# Mutating a nanobody against HUB1

The target is the ubiquitin-like modifier HUB1: MKALPPKRPIQYNLIEVEVNDRLGKKVRVKCSPSDTVGDFKKLVAAQIGTDPKKVILKKWYKEYKDHITLDDYEIHNGMNLELYYR

The starting nanobody, numbered sequentially along its chain, is: QVQLQESGGGLVQAGGSLRLSCAASGNTSSIFLTGWYRQAPGKERELVASILITGYEKYADSVKGRFTISRDNAKNTVYLQMNSLKPEDTAVYYCAAPGRSDFSSGGYSPSKMRYWGQGTQVTVSS

Modelled complex:
């Protein structure tokens, strides 16, 4: 059996994730739970005016990897992430 | 590849309004950002407004409070509503977007935009 339920169209159910830098500045960034961390870094970078390749996102000492989705990391609406620069 | 087509330009009296449209076609799923740029005679092309796929808006200081950028994702169209127009707003207006892999440092610079429309003339008479 190879039949799976038909895929639903991707729907943009935006959430808002807060990123905090080491200087105490907070930025709220709208994103989709289906975005990869790499895609999310591009949104963050566009909003704050930096290079997405320089952005590192962490919580509780764990670095979020670019190819995993926000939803897979259980990053939800209103969650805070720590912003670092490499 | 992505094609961009502007429309809505024209001649308008100072204080008037115009709405520009930027229709996108082709591989539009690669577009993270769409920007409006303008070029007056003898001047460099400059950012007017931009909108991220998420709806985050950015404006040049000279147009804040007068211009509004928006997007209709179902139509793959970005709009620029221009109110309280001034003669100094006279320019050719272009919509532009970066390539997905091109979105990096300096991302709003005209040199970082891969896709450009043909431009639409806006002329504001006194």
């Amino acid at each position: 059996m190879k039949a799976l339920p038909p895929k639903r169209p991707i729907q943009y159910n935006l959430i808002e994730v807060e990123v905090n830098d080491r200087l105490g500045k907070k930025v709220r960034v709208k994103c989709s739970p289906s975005d990869t961390v790499g895609d999310f870094k591009k949104l963050v970078a566009a909003q704050i005016g930096t290079d997405p390749k320089k952005v590192i996102l962490k919580k509780w000492y764990k670095e979020y990897k670019d190819h995993i989705t926000l939803d897979d990391y259980e990053i939800h609406n209103g969650m805070n992430l720590e912003l670092y620069y490499r | 590849q992505v094609q961009l087509q502007e429309s809505g330009g024209g001649l308008v009296q100072a204080g008037g309004s115009l709405r520009l449209s930027c229709a996108a076609s082709g591989n539009t799923s690669s577009i993270f950002l769409t920007g409006w740029y303008r070029q007056a005679p003898g001047k460099e092309r400059e950012l007017v407004a931009s909108i991220l796929i998420t709806g985050y808006e950015k404006y040049a200081d000279s147009v804040k409070g007068r211009f509004t950028i928006s997007r209709d994702n179902a139509k793959n169209t970005v709009y620029l509503q221009m109110n309280s127009l001034k003669p100094e707003d006279t320019a050719v207006y272009y919509c532009a977007a970066p390539g997905r892999s091109d979105f990096s440092s300096g991302g709003y610079s005209p040199s970082k935009m891969r896709y450009w429309g043909q431009g639409t003339q806006v002329t504001v008479s006194s």

All structures and binding outcomes here are computational predictions, and none has been measured.

## Candidate 1

Changing L to S at position 52, in the nanobody's CDR2 loop, has a negative predicted effect. L52 rests against target A46, whereas the serine variant cannot be placed reliably on HUB1. A small polar side chain probably covers alanine's methyl group poorly.

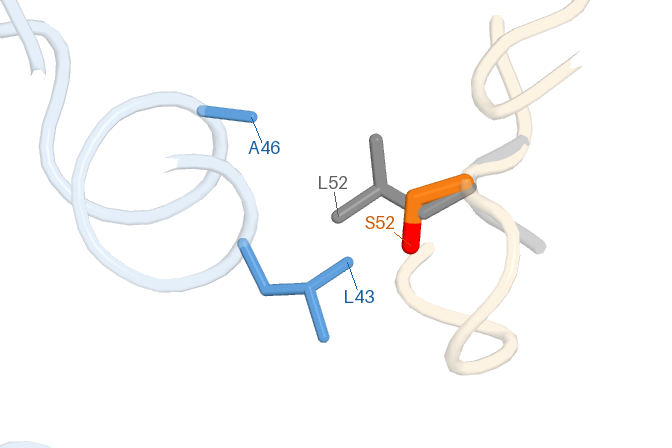
L to S at position 52, overlaid on the earlier pose, with the old side chain gray, the new one orange, and target L43 and A46 blue. In every panel, a dashed line is a polar contact in that particular model; the text goes by what most predictions agree on, which may be fewer bonds.

## Candidate 2

With I to W at position 53, in CDR2, the candidate ranks lower than the starting design. I53 only grazes target L43, and tryptophan leaves the binding arrangement uncertain. Its broad double ring may be the wrong shape for this spot.

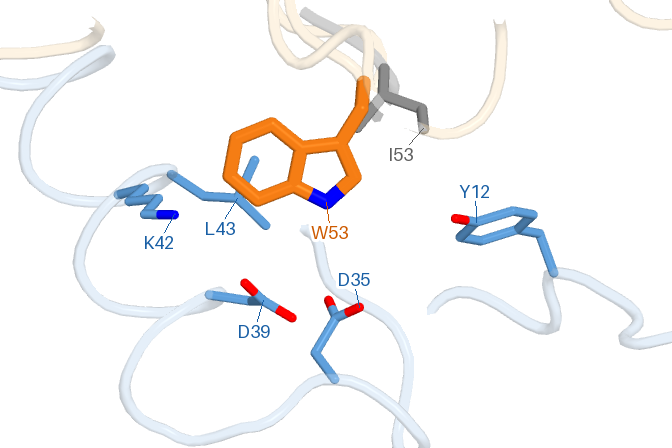
I to W at position 53, overlaid on the earlier pose near target D35, D39 and L43.

## Candidate 3

Mutating Y to F at position 108, in CDR3, weakens the modelled interaction. Y108 lies against target A46 and hydrogen-bonds to its backbone. Phenylalanine keeps the ring but lacks the hydroxyl, and no dependable pose emerges, suggesting that the hydrogen bond helps anchor the loop.

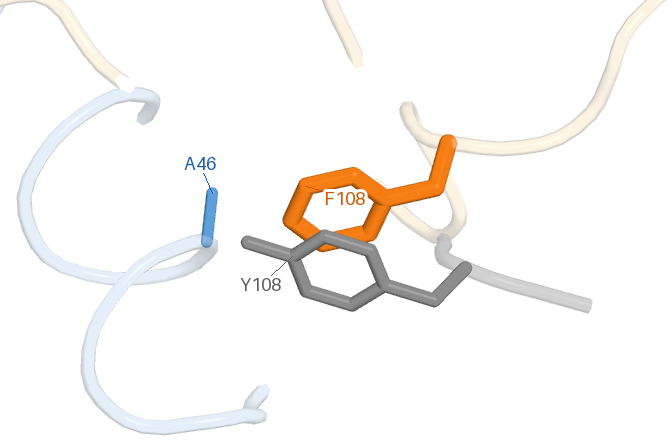
Y to F at position 108, beside target A46.

## Candidate 4

The predicted effect of T to R at position 54, in CDR2, is negative. T54 fits against target K30 and L43, but the arginine variant has no clear placement. A long, positive side chain could crowd this site or repel the lysine.

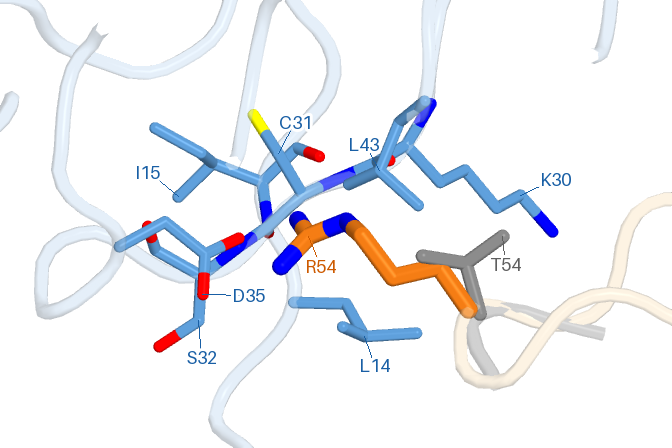
T to R at position 54, overlaid on the earlier pose near target L14, K30 and L43.

## Candidate 5

R to Q at position 100, in CDR3, ranks lower. R100 forms a salt bridge with target D39, which neutral glutamine cannot reproduce. Losing that charge pair may be why the model no longer settles on a pose.

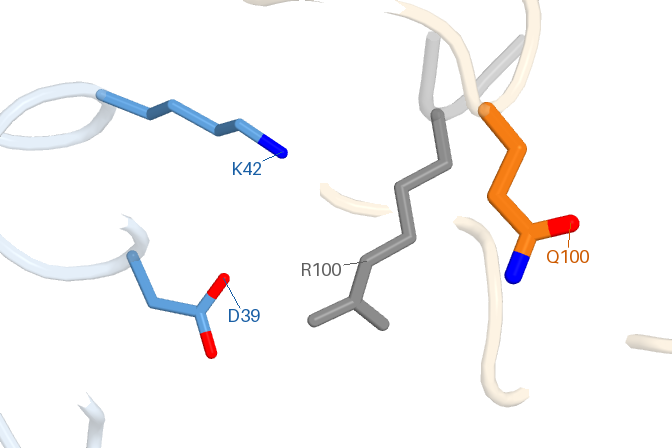
R to Q at position 100, overlaid on the earlier pose near target D39 and K42.

## Candidate 6

Changing S to H at position 105, in CDR3, leaves the ranking about the same. Both side chains lie against target D51. The nanobody shifts and its F103 gains contact with target A45, without a clear net benefit. The starting sequence remains the best design so far.

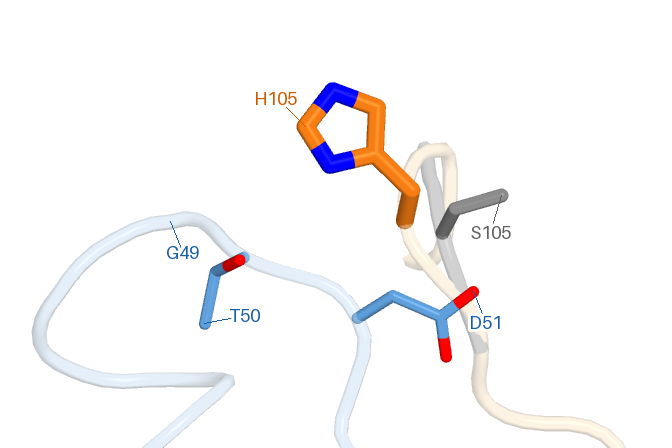
S to H at position 105, with target G49, T50 and D51.

## Candidate 7

With Y to W at position 56, in CDR2, the modelled interaction gets stronger. Both rings sit against target Q47, and tryptophan's larger face may cover it more fully. The pose also adjusts, bringing binder F103 against target A45, although that contact appears without benefit in candidate 6. W56 is carried forward in the new best design so far.

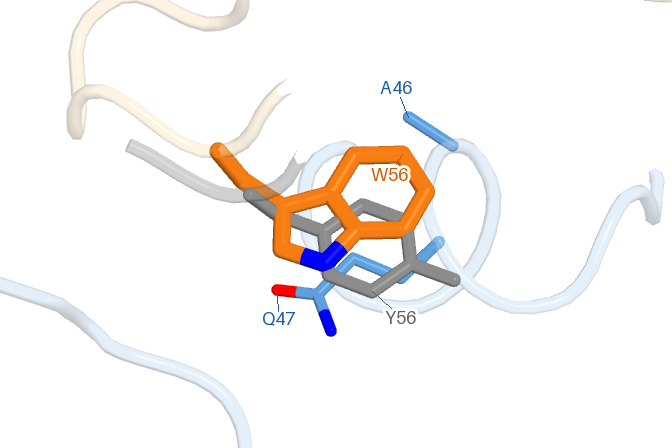
Y to W at position 56, with target A46 and Q47.

## Candidate 8

S to R at position 105 ranks lower than the W56 design. In that design, S105 both touches target D51 and makes a backbone hydrogen bond with it. Arginine keeps the contact but loses the bond, and forms no salt bridge despite its charge. Local geometry seems to matter more here than opposite charges.

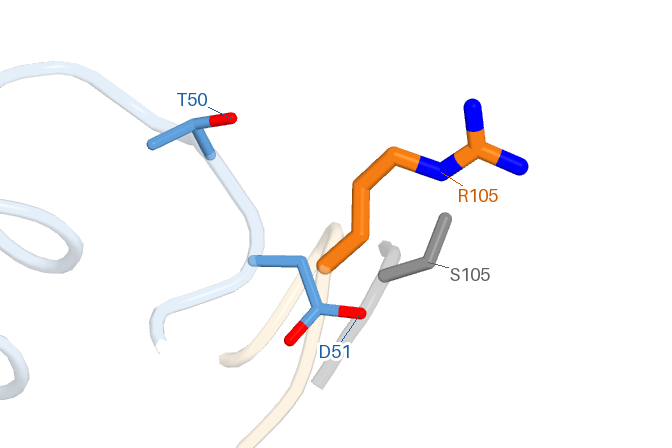
S to R at position 105, with target T50 and D51.

## Candidate 9

Mutating S to G at position 101, in CDR3, has a strongly negative predicted effect. S101 has no consistent target contact, and glycine merely brushes target K42. However, the pose moves and neighbouring binder R100 loses a backbone hydrogen bond with K42. Glycine's flexibility may unsettle the loop.

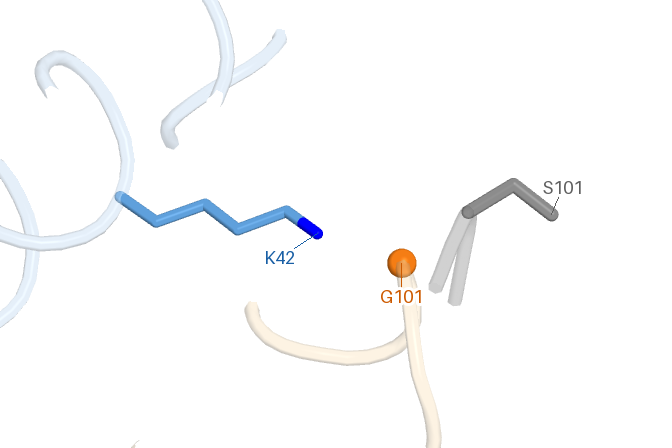
S to G at position 101, beside target K42.

## Candidate 10

F to I at position 103, in CDR3, makes the modelled interaction much weaker. The phenylalanine ring covers target A45, A46 and P52, a nonpolar patch. Isoleucine keeps no lasting contact, so hydrophobicity without the ring's reach and shape appears insufficient.

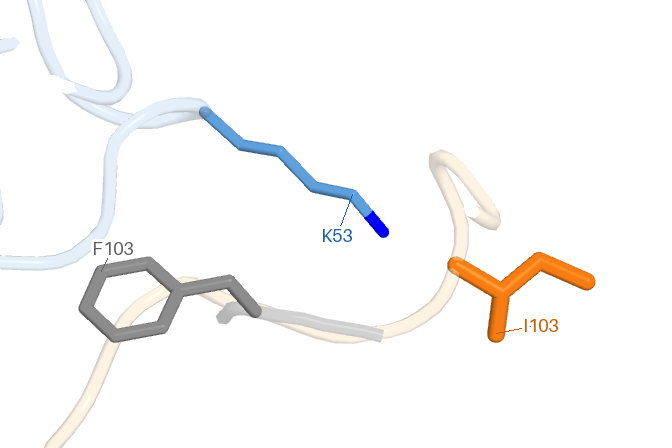
F to I at position 103, with the old binder overlaid on the new pose near target K53.

## Candidate 11

The candidate with L to Y at position 52 ranks far lower. Leucine's contact with target A46 gives way to an uncertain pose. Since serine also loses ground here, the site may need a nonpolar side chain of about leucine's size.

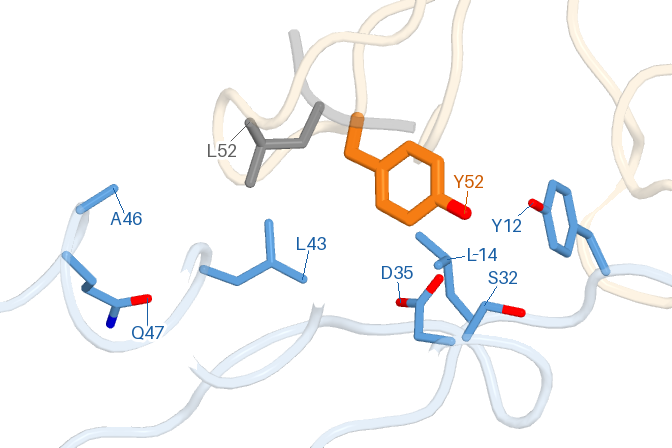
L to Y at position 52, with target L43, A46 and Q47.

## Candidate 12

For S to A at position 104, in CDR3, the predicted effect is negative. Serine skims target T50, D51 and P52, while alanine skims only D51 and P52. Such faint contacts do not readily explain the result.

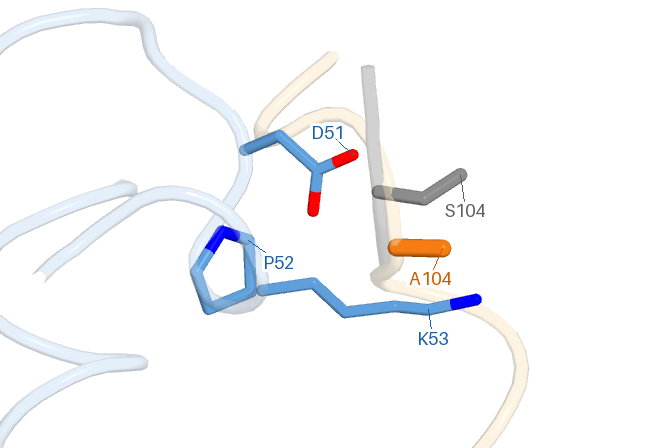
S to A at position 104, with target D51, P52 and K53.

## Candidate 13

T to I at position 54 greatly weakens the modelled interaction. Threonine nestles against target K30 and L43, whereas the isoleucine variant cannot be positioned with confidence. Isoleucine and arginine are both larger and lack the hydroxyl, so either feature could explain the preference for threonine.

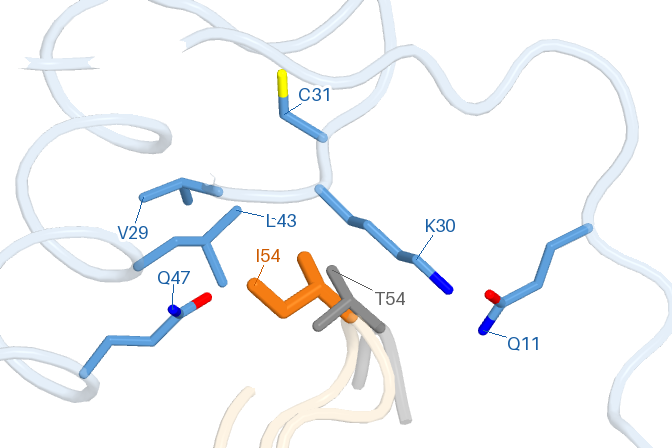
T to I at position 54, overlaid on the earlier pose near target K30, C31 and L43.

## Candidate 14

Changing I to N at position 53 sends the ranking far lower. In the best design so far, I53 makes a backbone hydrogen bond with target Q11. With asparagine, the nanobody moves, that bond disappears, and only a glancing contact with target L43 is seen. A small polar amide is probably a poor partner for this leucine.

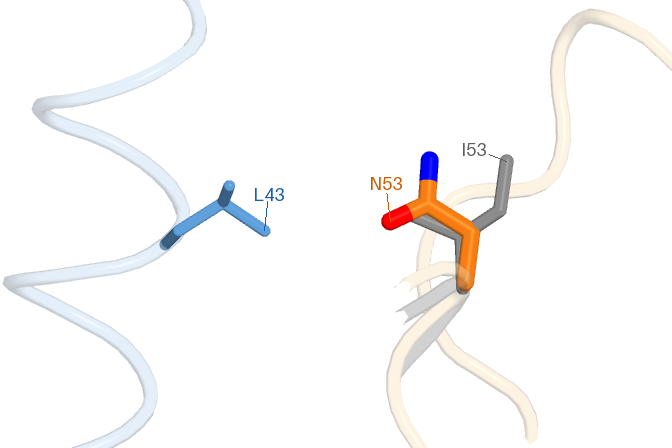
I to N at position 53, beside target L43.

## Candidate 15

L to T at position 52 has a large negative predicted effect. Leucine meets target A46, but the shorter, more polar threonine yields no trustworthy pose. Together with serine and tyrosine, this points to a need for both leucine's shape and its hydrophobicity.

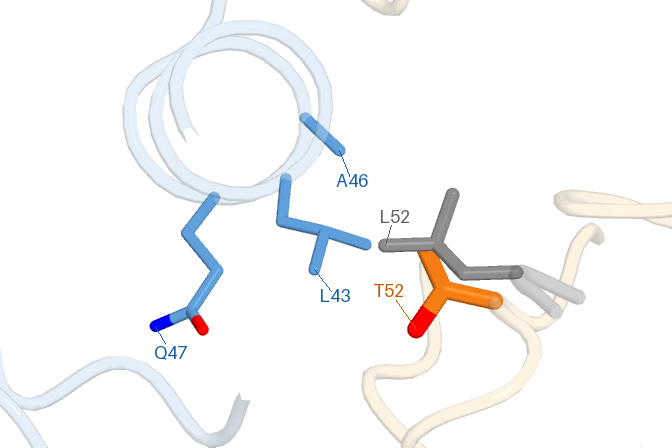
L to T at position 52, with target L43, A46 and Q47.

## Candidate 16

After Y to W at position 108, the modelled interaction is much weaker. Tyrosine touches target A46 and bonds to its backbone, while the tryptophan complex is poorly defined. Tryptophan can donate a hydrogen bond, but probably not from where tyrosine holds its hydroxyl.

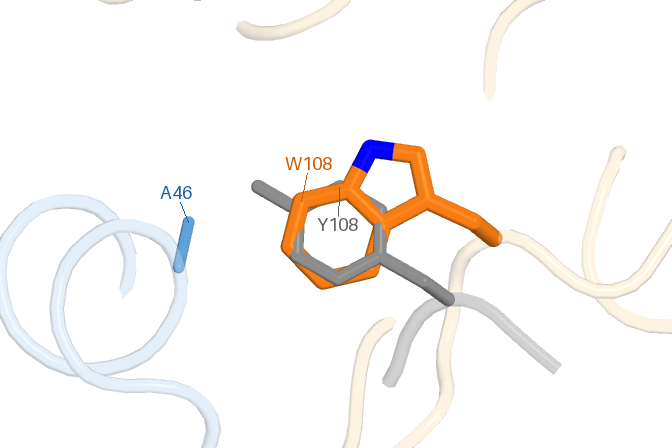
Y to W at position 108, beside target A46.

## Candidate 17

I to Y at position 53 ranks higher. The backbone hydrogen bond with target Q11 is replaced by a hydrogen bond to target D35 and packing against D35 and L43. As the pose changes, binder F32 gains contact with target L43 and A46, while binder R100 loses its backbone bond with target K42.

Tyrosine may suit this mixed surface by offering a ring to the leucine and a hydroxyl to the aspartate, in a geometry that neither tryptophan nor asparagine matches. Y53 joins W56 in the best design so far.

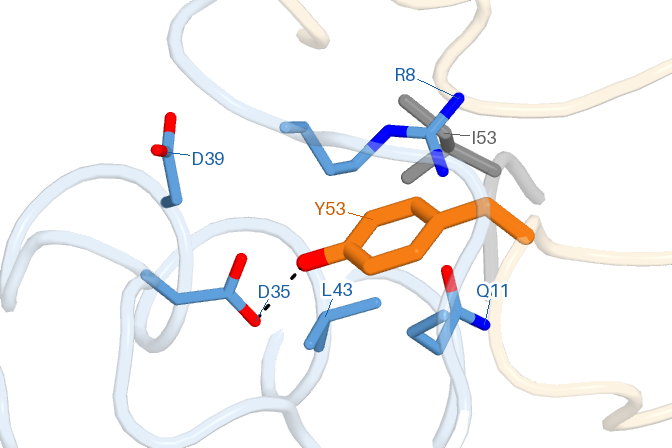
I to Y at position 53, with target Q11, D35 and L43.

## Candidate 18

The predicted effect of F to M at position 32, in CDR1, is negative. F32 spans target K42, L43 and A46, but methionine misses A46. The nanobody repositions, and its Y53 stops packing against target D35. Binder T54 gains contact with target L14 and binder R100 regains its backbone bond with K42, apparently too little to make up for the ring.

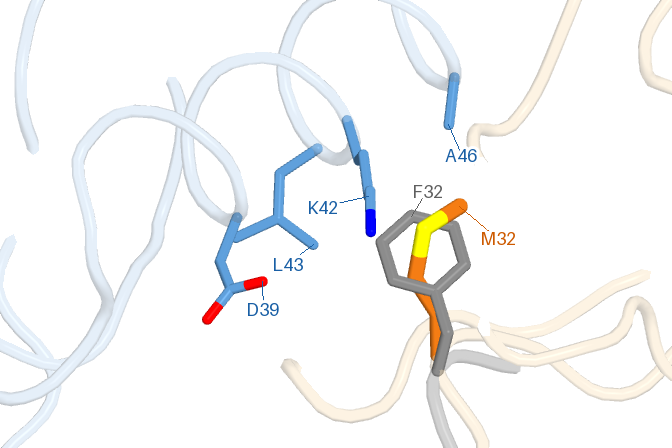
F to M at position 32, with target K42, L43 and A46.

## Candidate 19

S to A at position 105 strengthens the modelled interaction. Alanine rests against target D51 as serine does, but the pose adjusts and binder R100 gains a salt bridge with target D35. The benefit may therefore be indirect, with a small side chain allowing a fit that histidine and arginine do not offer in earlier designs. A105 is kept.

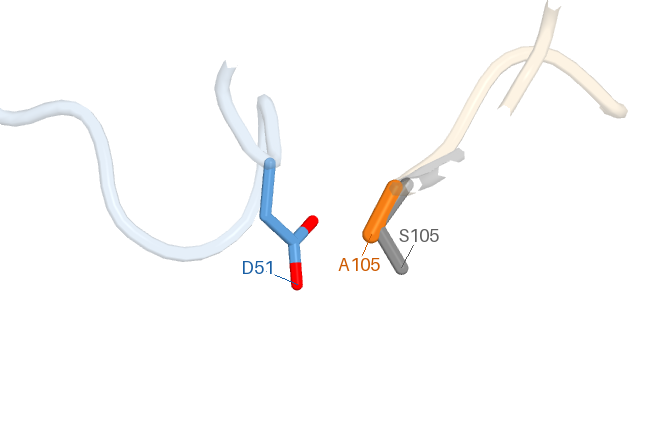
S to A at position 105, beside target D51.

## What HUB1 wants from a binder

Candidate 19 is the best design overall, combining I to Y at position 53, Y to W at position 56 and S to A at position 105. It ranks far higher than the start, and its interface is predicted with confidence.

Its sequence is: QVQLQESGGGLVQAGGSLRLSCAASGNTSSIFLTGWYRQAPGKERELVASILYTGWEKYADSVKGRFTISRDNAKNTVYLQMNSLKPEDTAVYYCAAPGRSDFSAGGYSPSKMRYWGQGTQVTVSS

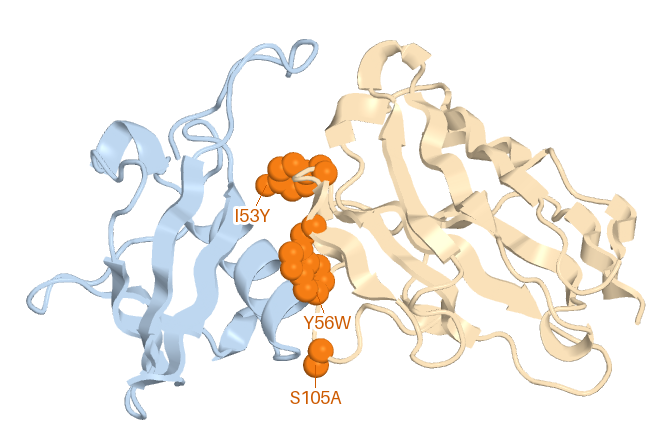
The final complex, with HUB1 pale blue, the nanobody pale orange, and the mutated side chains Y53, W56 and A105 as orange spheres.

The predictions favor nonpolar and aromatic side chains around the target's helical stretch from K42 to Q47. Binder F32, L52, F103 and Y108 converge on target A46, with Y108 also bonding to its backbone, and a broad ring at binder position 56 covers target Q47.

Around this core, they favor a tyrosine at binder position 53 that reaches both target D35 and L43, a compact threonine at 54 beside target K30, and a positive arginine at 100 to pair with a target aspartate. In CDR3, alanine is preferred at 105, and the serines at 101 and 104 are worth keeping despite little direct contact.

The predictions disfavor enlarging position 54, removing the rings at 32 or 103, and placing glycine at 101 or arginine at 105. They also argue against smaller polar or bulkier aromatic replacements for L52, and against even the conservative aromatic swaps at Y108.